# Editing a minibinder against a PTS EIIA type-2 domain-containing protein

The target was a PTS EIIA type-2 domain-containing protein from Pseudomonadota.

Target sequence: MEIGDFLTPERIVLDTKLRDKAHLISEAARLCHVPHAGPPPAAIEDALLARERLGSTGLGAGFALPHARVEGLDDYVGLFLRLAKPIAFEAIDGQPVDLAFVLLIPFETKTPHVAVLAAIARRIRDAAVAARLRAAKTPDAVRDLLTGTKTS

Starting binder: SKREKRRKELLDQIEMQPYAVEDPKDKKEIKKIHEEFKKTGNIKDMIKKLEALNTKDSKFMAKLAKKLL

The predicted pose of the binder on its target:
């Protein structure tokens, strides 16, 4: 499974202005919702909030990986957010967050969700990749960075 | 090498496991076991402790760790 399998350019949002963690989660729910299909935004928001209450998903170095299992999904749904201004997120290193990858997890999946989370975190926590993500001009450039370029 | 890439991928999954666990009691215990592993590097000790915890998530993490042996 590749990150590109669940991340479309429409779910890559650059330089968005968000007030706080709750606003980020609310916007993520709206952006991950597919009209007339799948779980409603309220269910997505509730699931992400419930997971966040177990402990912050801020993984450090300005990166957060909000995630939750959501009923009614057939597959993983990814959303990448670059914030215009960092927000407090209670991250493990105390730093505010300006990069977020939101992952919605189906209850049944062939690929374990820990493997998917690890792949995302490994990519974005790479300092060189993070710097390029912060400088990227377009959603397509971000998607290429997250899925990797050809390396052989 | 392919072996080194696979080993790194397994270690990345193991590192993420405490964040992926949803049960608060399991999460706390798995996090403690993982932190001890980060200090000692002792894969076999981590596997023993995860198997003793005997939850769905701890058994899955033990399976991942066994692939490092």
């Amino acid at each position: 499974m590749e990150i590109g399998d669940f991340l479309t350019p429409e779910r890559i949002v650059l330089d968005t202005k968000l007030r706080d963690k709750a606003h980020l989660i609310s916007e993520a729910a709206r952006l991950c919702h597919v009209p007339h299909a799948g779980p409603p935004p309220a269910a997505i928001e509730d699931a992400l909030l419930a997971r966040e209450r177990l402990g912050s998903t801020g993984l450090g170095a300005g990166f957060a990986l909000p995630h939750a299992r959501v009923e009614g999904l057939d597959d993983y749904v990814g959303l990448f957010l670059r914030l215009a201004k960092p927000i407090a997120f209670e991250a493990i290193d105390g730093q505010p967050v300006d990069l977020a990858f939101v992952l919605l997890i189906p209850f049944e999946t062939k690929t374990p969700h820990v493997a998917v989370l690890a792949a995302i975190a490994r990519r974005i926590r790479d300092a060189a990749v993070a710097a390029r993500l912060r400088a990227a001009k377009t959603p397509d450039a971000v998607r290429d960075l997250l899925t990797g370029t050809k390396t052989s | 090498s392919k072996r080194e890439k696979r080993r790194k991928e397994l270690l990345d999954q193991i590192e993420m496991q405490p964040y992926a666990v949803e049960d608060p009691k399991d999460k706390k215990e798995i996090k403690k076991i993982h932190e001890e592993f980060k200090k000692t590097g002792n894969i076999k000790d981590m596997i023993k402790k995860l198997e003793a915890l005997n939850t769905k998530d701890s058994k899955f993490m033990a399976k991942l760790a066994k692939k490092l042996l």

All structures and binding outcomes here were computed, and none was tested by experiment.

## Trial 1: M16K/A20Y/K27R

With M16K/A20Y/K27R, predicted binding dropped relative to the starting design, which remained the template, the best design so far. In the binder's first helix, M16 had rested against target V114, L117 and A118, while A20 touched V114 and hydrogen-bonded through its backbone to target H113. Binder K27, in the second helix, lay near the like charge of target R51. The variant had no reliable pose. Added charge at 16 and bulk at 20 were both plausible causes.

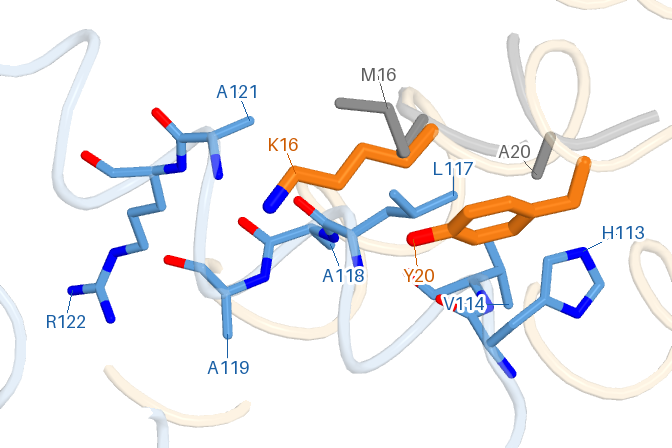
A20Y and M16K, with the variant laid onto the earlier pose near target H113, V114, L117 and A118; old side chains are gray, new ones orange and target residues blue. Only one of the repeated predictions is pictured each time, with dashes for its possible hydrogen bonds; the text follows the consensus of the predictions, so the two can differ.

## Trial 2: E9V

Computationally, the binder carrying E9V bound less well than the template. Binder E9, in the first helix, had only grazed target R122, and the variant could not be placed with confidence. Valine removed a negative charge near that arginine and is a poorer helix former, but so faint a contact left the cause uncertain.

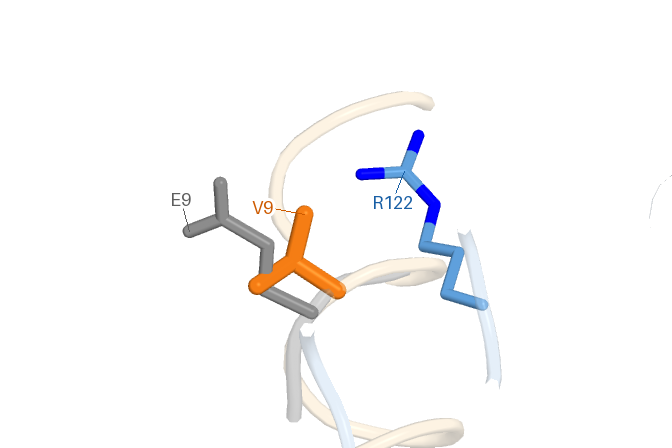
E9V near target R122, with the variant laid onto the earlier pose.

## Trial 3: D12E/Q13I/A20Q

The predicted affinity of the D12E/Q13I/A20Q variant was lower than the template's. Binder D12 had formed a salt bridge with target R122, and binder Q13 had lain against target A115 and A118. No dependable pose emerged. Glutamate kept the charge at 12 but lengthened its reach, and glutamine enlarged the small residue beside target V114. Any of the three edits could have disturbed the fit.

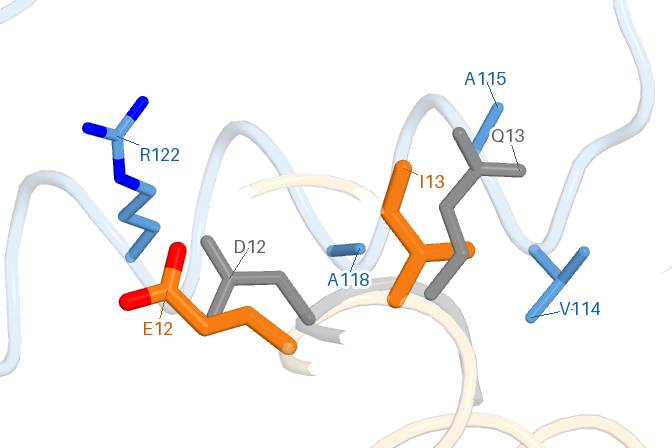
D12E and Q13I near target V114, A115, A118 and R122, with the variant laid onto the earlier pose.

## Trial 4: M16F

The M16F change seemed to hurt modelled binding, and it left the pose uncertain. Phenylalanine preserved the nonpolar character of binder position 16 but replaced a flexible chain with a rigid ring. The patch formed by target V114, L117 and A118 apparently demanded a suitable shape as well as hydrophobicity.

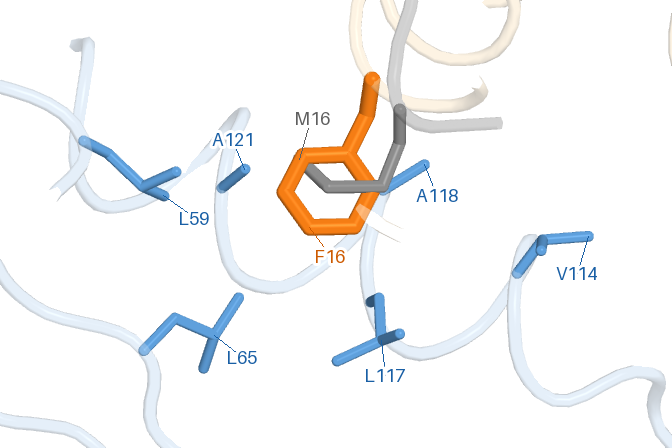
M16F among target L59, L65, V114, L117, A118 and A121.

## Trial 5: M16K

For M16K alone, the computed verdict was a loss, again without a settled pose. Lysine is about as long and flexible as methionine, but its charged tip probably found no compensation on the target's nonpolar patch. This edit could by itself have accounted for the loss in trial 1, though that did not clear its two companions.

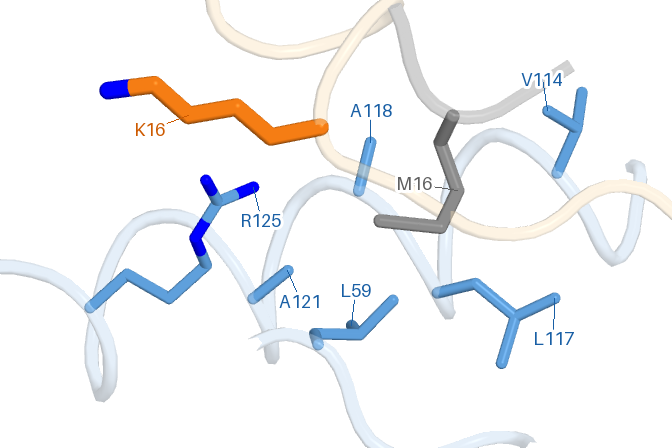
M16K near target V114, L117 and A118, with the variant laid onto the earlier pose.

## Trial 6: K27H

Predicted binding rose with K27H, and the variant became the template. Binder K27 had held a positive charge close to target R51, whereas H27 settled against target L54. Binder A20 also gained packing on target H113. Histidine is mostly neutral at physiological pH, so it probably relieved the repulsion while offering the leucine a flat ring.

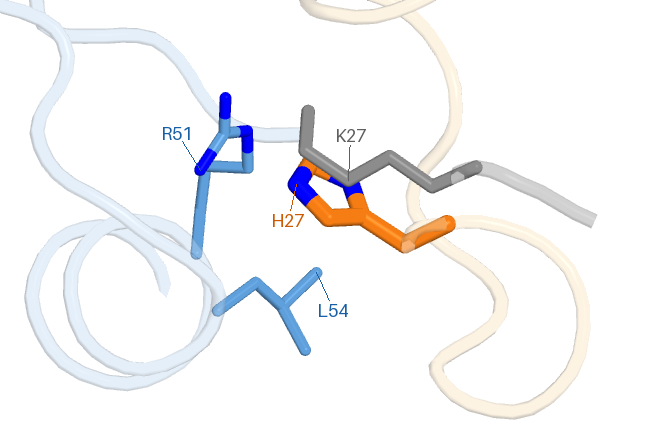
K27H beside target R51 and L54.

## Trial 7: K8R/D12G/Y19R

In the model, the binder carrying K8R/D12G/Y19R bound far less well than the template and had no trustworthy pose. Binder K8 had only brushed target R122, with which D12 formed its salt bridge. Binder Y19 had packed on target L59 and made backbone hydrogen bonds to target R51 and H67. Glycine removed the salt bridge and may have loosened the helix, while arginine at 19 brought positive charge toward R51. These effects could not be separated.

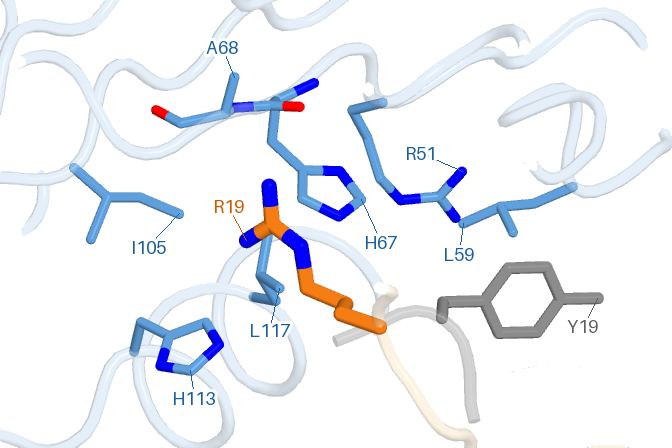
Y19R near target R51, L59 and H67, with the variant laid onto the earlier pose.

## Trial 8: E22Y

The E22Y variant's computed affinity was much higher than the template's, and the edit was carried forward. Binder E22, in the loop after the first helix, had engaged just target R69, packing against it and hydrogen-bonding to its backbone. Y22 lay against target R51, H67, R69 and H113 and formed a hydrogen bond with H113. Aromatic rings pair well with arginine and histidine, which probably made tyrosine a better match for this basic cluster than a simple opposite charge.

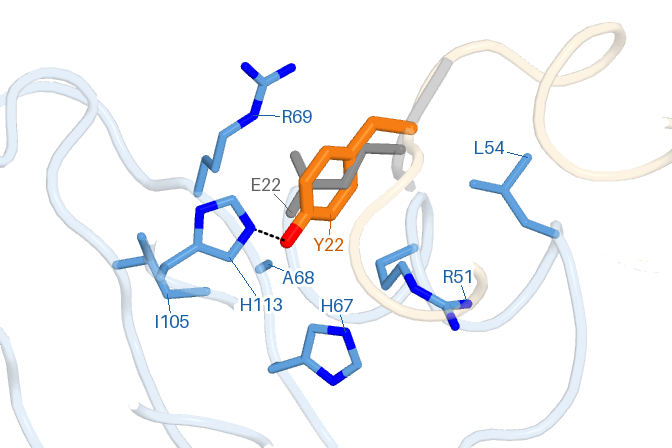
E22Y among target R51, H67, R69 and H113.

## Trial 9: F60H

The F60H change appeared to hurt predicted binding badly. Binder F60, in the fourth helix, had leaned on target V114, and the variant lacked a convincing pose. The smaller, more polar ring may have covered the valine less well, at least with the neighboring residues this template provided.

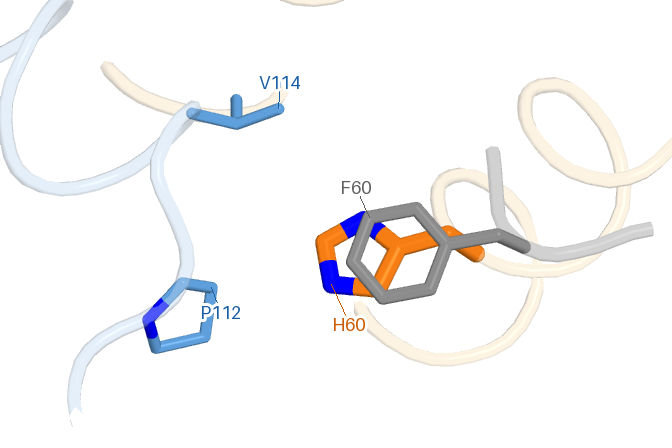
F60H beside target P112 and V114.

## Trial 10: Q13D/Y22E/H27Y

The prediction for Q13D/Y22E/H27Y was a large loss. Binder position 13 shifted from target V114 and A115 to A118, and Y27 touched target L54 as histidine had. Binder E22 formed a salt bridge with target R69 but gave up tyrosine's contacts with R51, H67 and H113. Elsewhere, binder Q17 left V114, M16 reached target A121, and K8 moved away from target R122. Given trial 8, losing Y22 was the likeliest cause, although the other edits may have contributed.

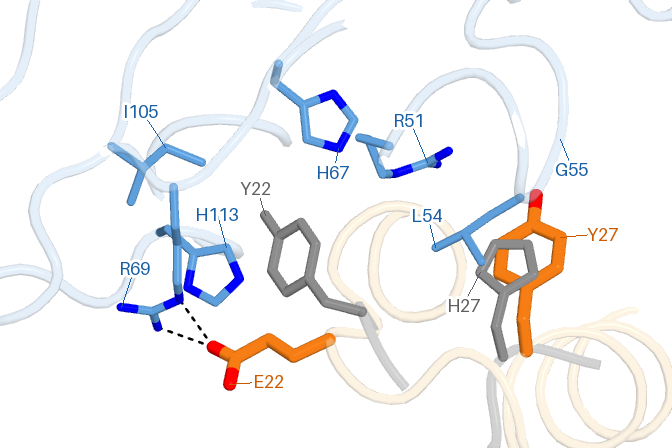
Y22E and H27Y near target R51, L54, H67, R69 and H113.

## Trial 11: Q17Y/Y19L/F60H

Modelled binding rose with Q17Y/Y19L/F60H, and all three edits entered the template. In the binder's first helix, Y17 took over glutamine's contact with target V114. Binder L19 kept the backbone hydrogen bonds to target R51 and H67 and packed on target T57 as well as L59. Binder H60 only skimmed target P112 and V114, while M16 gained target A121.

F60H had been very costly alone, so its effect evidently depended on context. A ring at 17 may have supplied the cover for V114 that position 60 gave up, but no single edit could be credited.

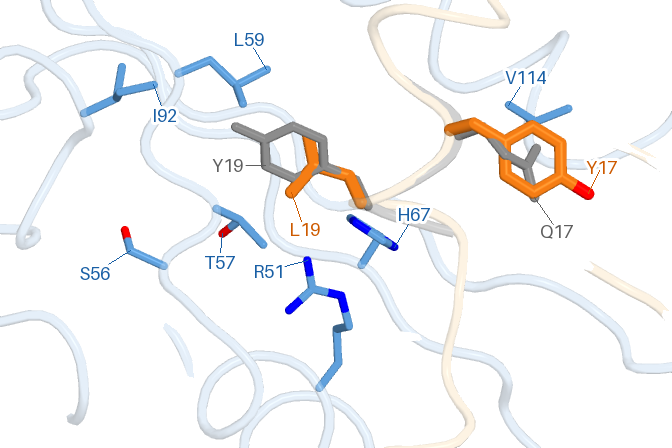
Y19L and Q17Y near target R51, T57, L59, H67 and V114.

## Trial 12: Y17F

Computationally, the binder carrying Y17F fell far below the template. Both rings at binder position 17 packed on target V114, and the only chemical difference was tyrosine's hydroxyl. No hydrogen bond from that group to the target had been seen, so the contacts did not explain the loss.

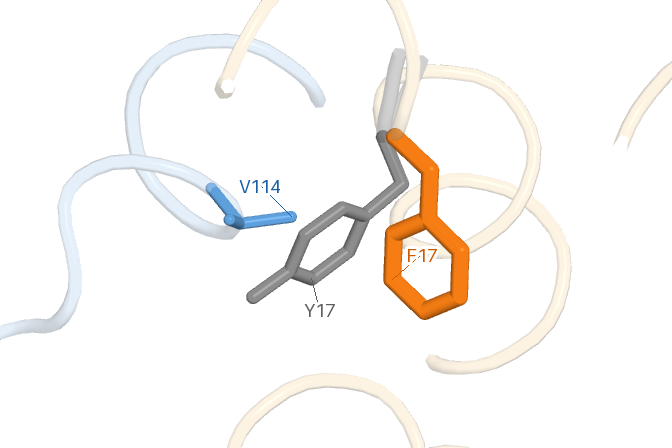
Y17F beside target V114.

## Trial 13: Q13E/I43T/D57E

The expected affinity of the Q13E/I43T/D57E variant was much lower than the template's. Binder E13 kept glutamine's contact with target A115 but lost the one with V114. Binder positions 43 and 57, in the third and fourth helices, had no persistent target contact before or after. Replacing isoleucine with polar threonine might have weakened the binder's own fold, though this was not isolated.

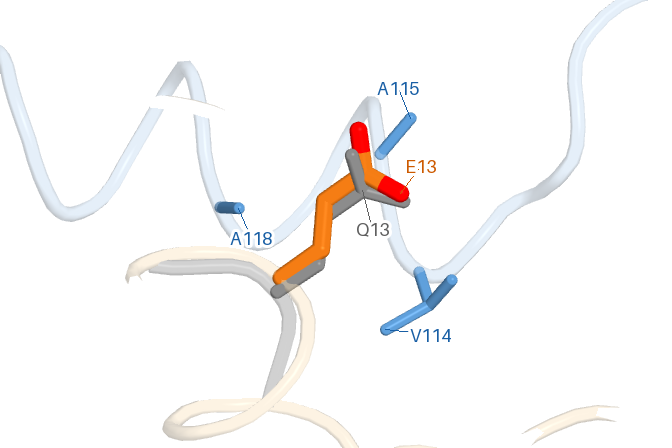
Q13E beside target V114, A115 and A118.

## Trial 14: A20D

The A20D change seemed to do great harm to predicted binding, and no firm pose was found. Binder A20 had sat against target V114 with its backbone hydrogen-bonded to target H113. Aspartate probably crowded this close approach and put charge against a nonpolar side chain. The earlier variants with tyrosine or glutamine here had also lost, consistent with a need for a small residue.

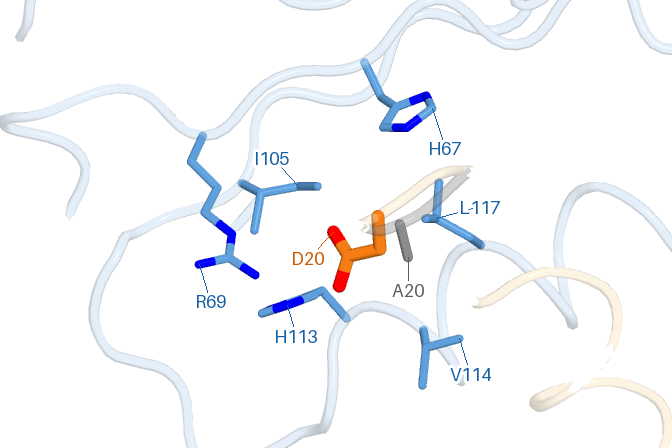
A20D near target H113, V114 and L117.

## Trial 15: L11E/Q13E/D57E

For L11E/Q13E/D57E, the computed verdict was a gain, and the variant became the template. Binder E13 retained contact with both target V114 and A115, and binder M16 traded target A121 for V114. Binder positions 11 and 57 made no lasting contact with the target.

Q13E and D57E had also appeared in trial 13, so the contrast lay in having L11E instead of I43T. Whether E11 helped, T43 harmed, or both remained unresolved, and the modest contact changes offered little explanation.

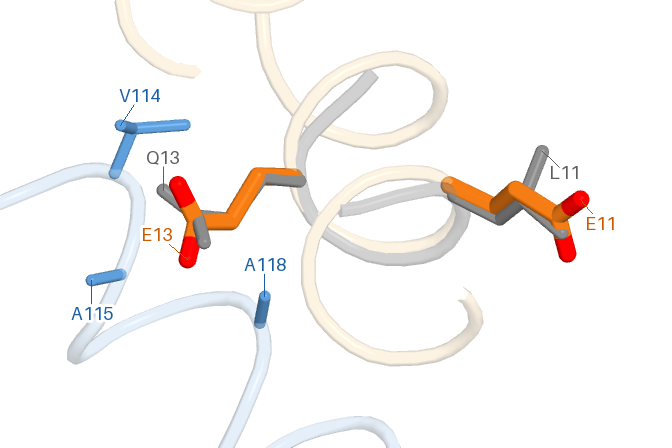
Q13E and L11E, with target V114, A115 and A118.

## Trial 16: E9N/Y22N/P24I

Predicted binding dropped steeply with E9N/Y22N/P24I, and the pose became unreliable. Binder E9 had no stable target contact in this template. Binder Y22, however, had spanned target R51, H67, A68, R69 and H113, with its hydrogen bond now to H67, and binder P24 had rested on target L54. Asparagine could hardly cover the same surface as tyrosine, and removing proline may also have altered the start of the second helix.

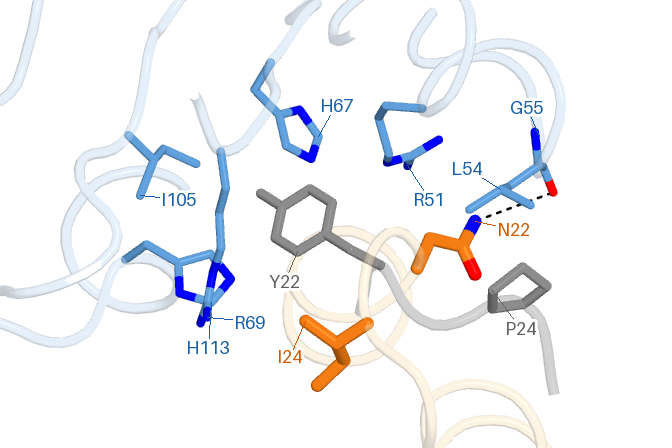
Y22N and P24I near target R51, L54, H67, R69 and H113.

## Trial 17: L19F/A20R/Y22R

In the model, the binder carrying L19F/A20R/Y22R compared very unfavorably with the template and could not be positioned reliably. The edits struck the binder segment that hydrogen-bonded to target R51, H67 and H113. Arginine at 20 added bulk beside target V114, and at 22 it faced target R51 and R69 with a like charge. Either could explain the loss, so the effect of F19 remained unknown.

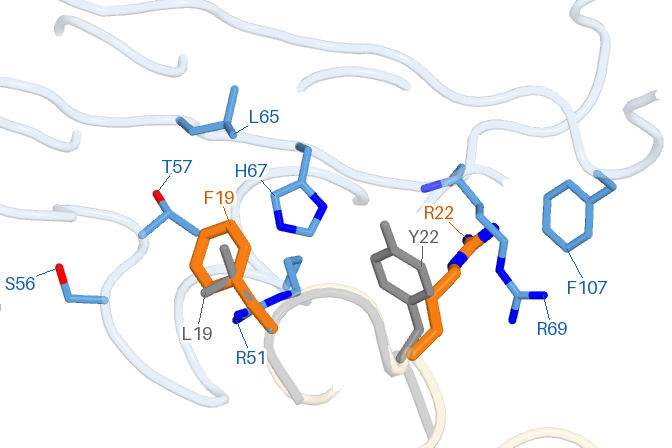
L19F and Y22R near target R51, H67 and R69, with the variant laid onto the earlier pose.

## Trial 18: E9W

The E9W variant's predicted affinity was far lower than the template's. Binder E9 had stood clear of the target, but W9 packed on target A68, R69 and H113 in a different pose. Binder Y22 had occupied that patch in the template. The large ring may have favored a competing arrangement, in which new contacts failed to make up for the original fit.

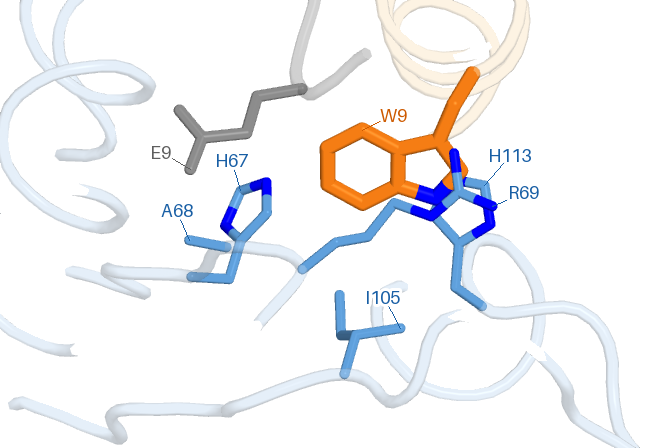
E9W near target A68, R69 and H113, with the old binder laid onto the new pose.

## The resulting design

The best design was the template from trial 15, carrying L11E/Q13E/Q17Y/Y19L/E22Y/K27H/D57E/F60H. It was predicted to bind far better than the starting design, with a confidently modelled interface.

Final binder: SKREKRRKELEDEIEMYPLAVYDPKDHKEIKKIHEEFKKTGNIKDMIKKLEALNTKESKHMAKLAKKLL

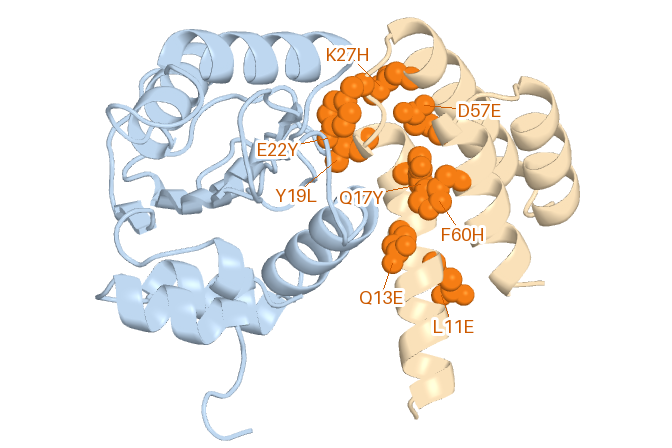
The whole final complex, with the target pale blue, the binder pale orange and side chains that differ from the start as orange spheres.

## What the target wanted from a binder

The predictions favored a flexible, nonpolar methionine at binder position 16 against target V114, L117 and A118, and a small alanine at 20 beside target H113 and V114. Tyrosine at binder position 22, spanning target R51, H67, R69 and H113, gave the largest predicted gain from a single edit. At binder position 27, histidine against target L54 was preferred to lysine near R51, and at 17, tyrosine was preferred to phenylalanine.

The best design also kept the salt bridge from binder D12 to target R122, backbone hydrogen bonds from binder L19 to target R51 and H67, and binder P24 on target L54, although none was tested alone. Binder E13 and H60 were acceptable only in some combinations.

The predictions argued against lysine or phenylalanine at binder position 16, charge and probably bulk at 20, and giving up the ring at 22. They also disfavored positive charge near target R51. Even binder E9, which hardly met the target, was best left alone, since every variant that replaced it was predicted to bind less well.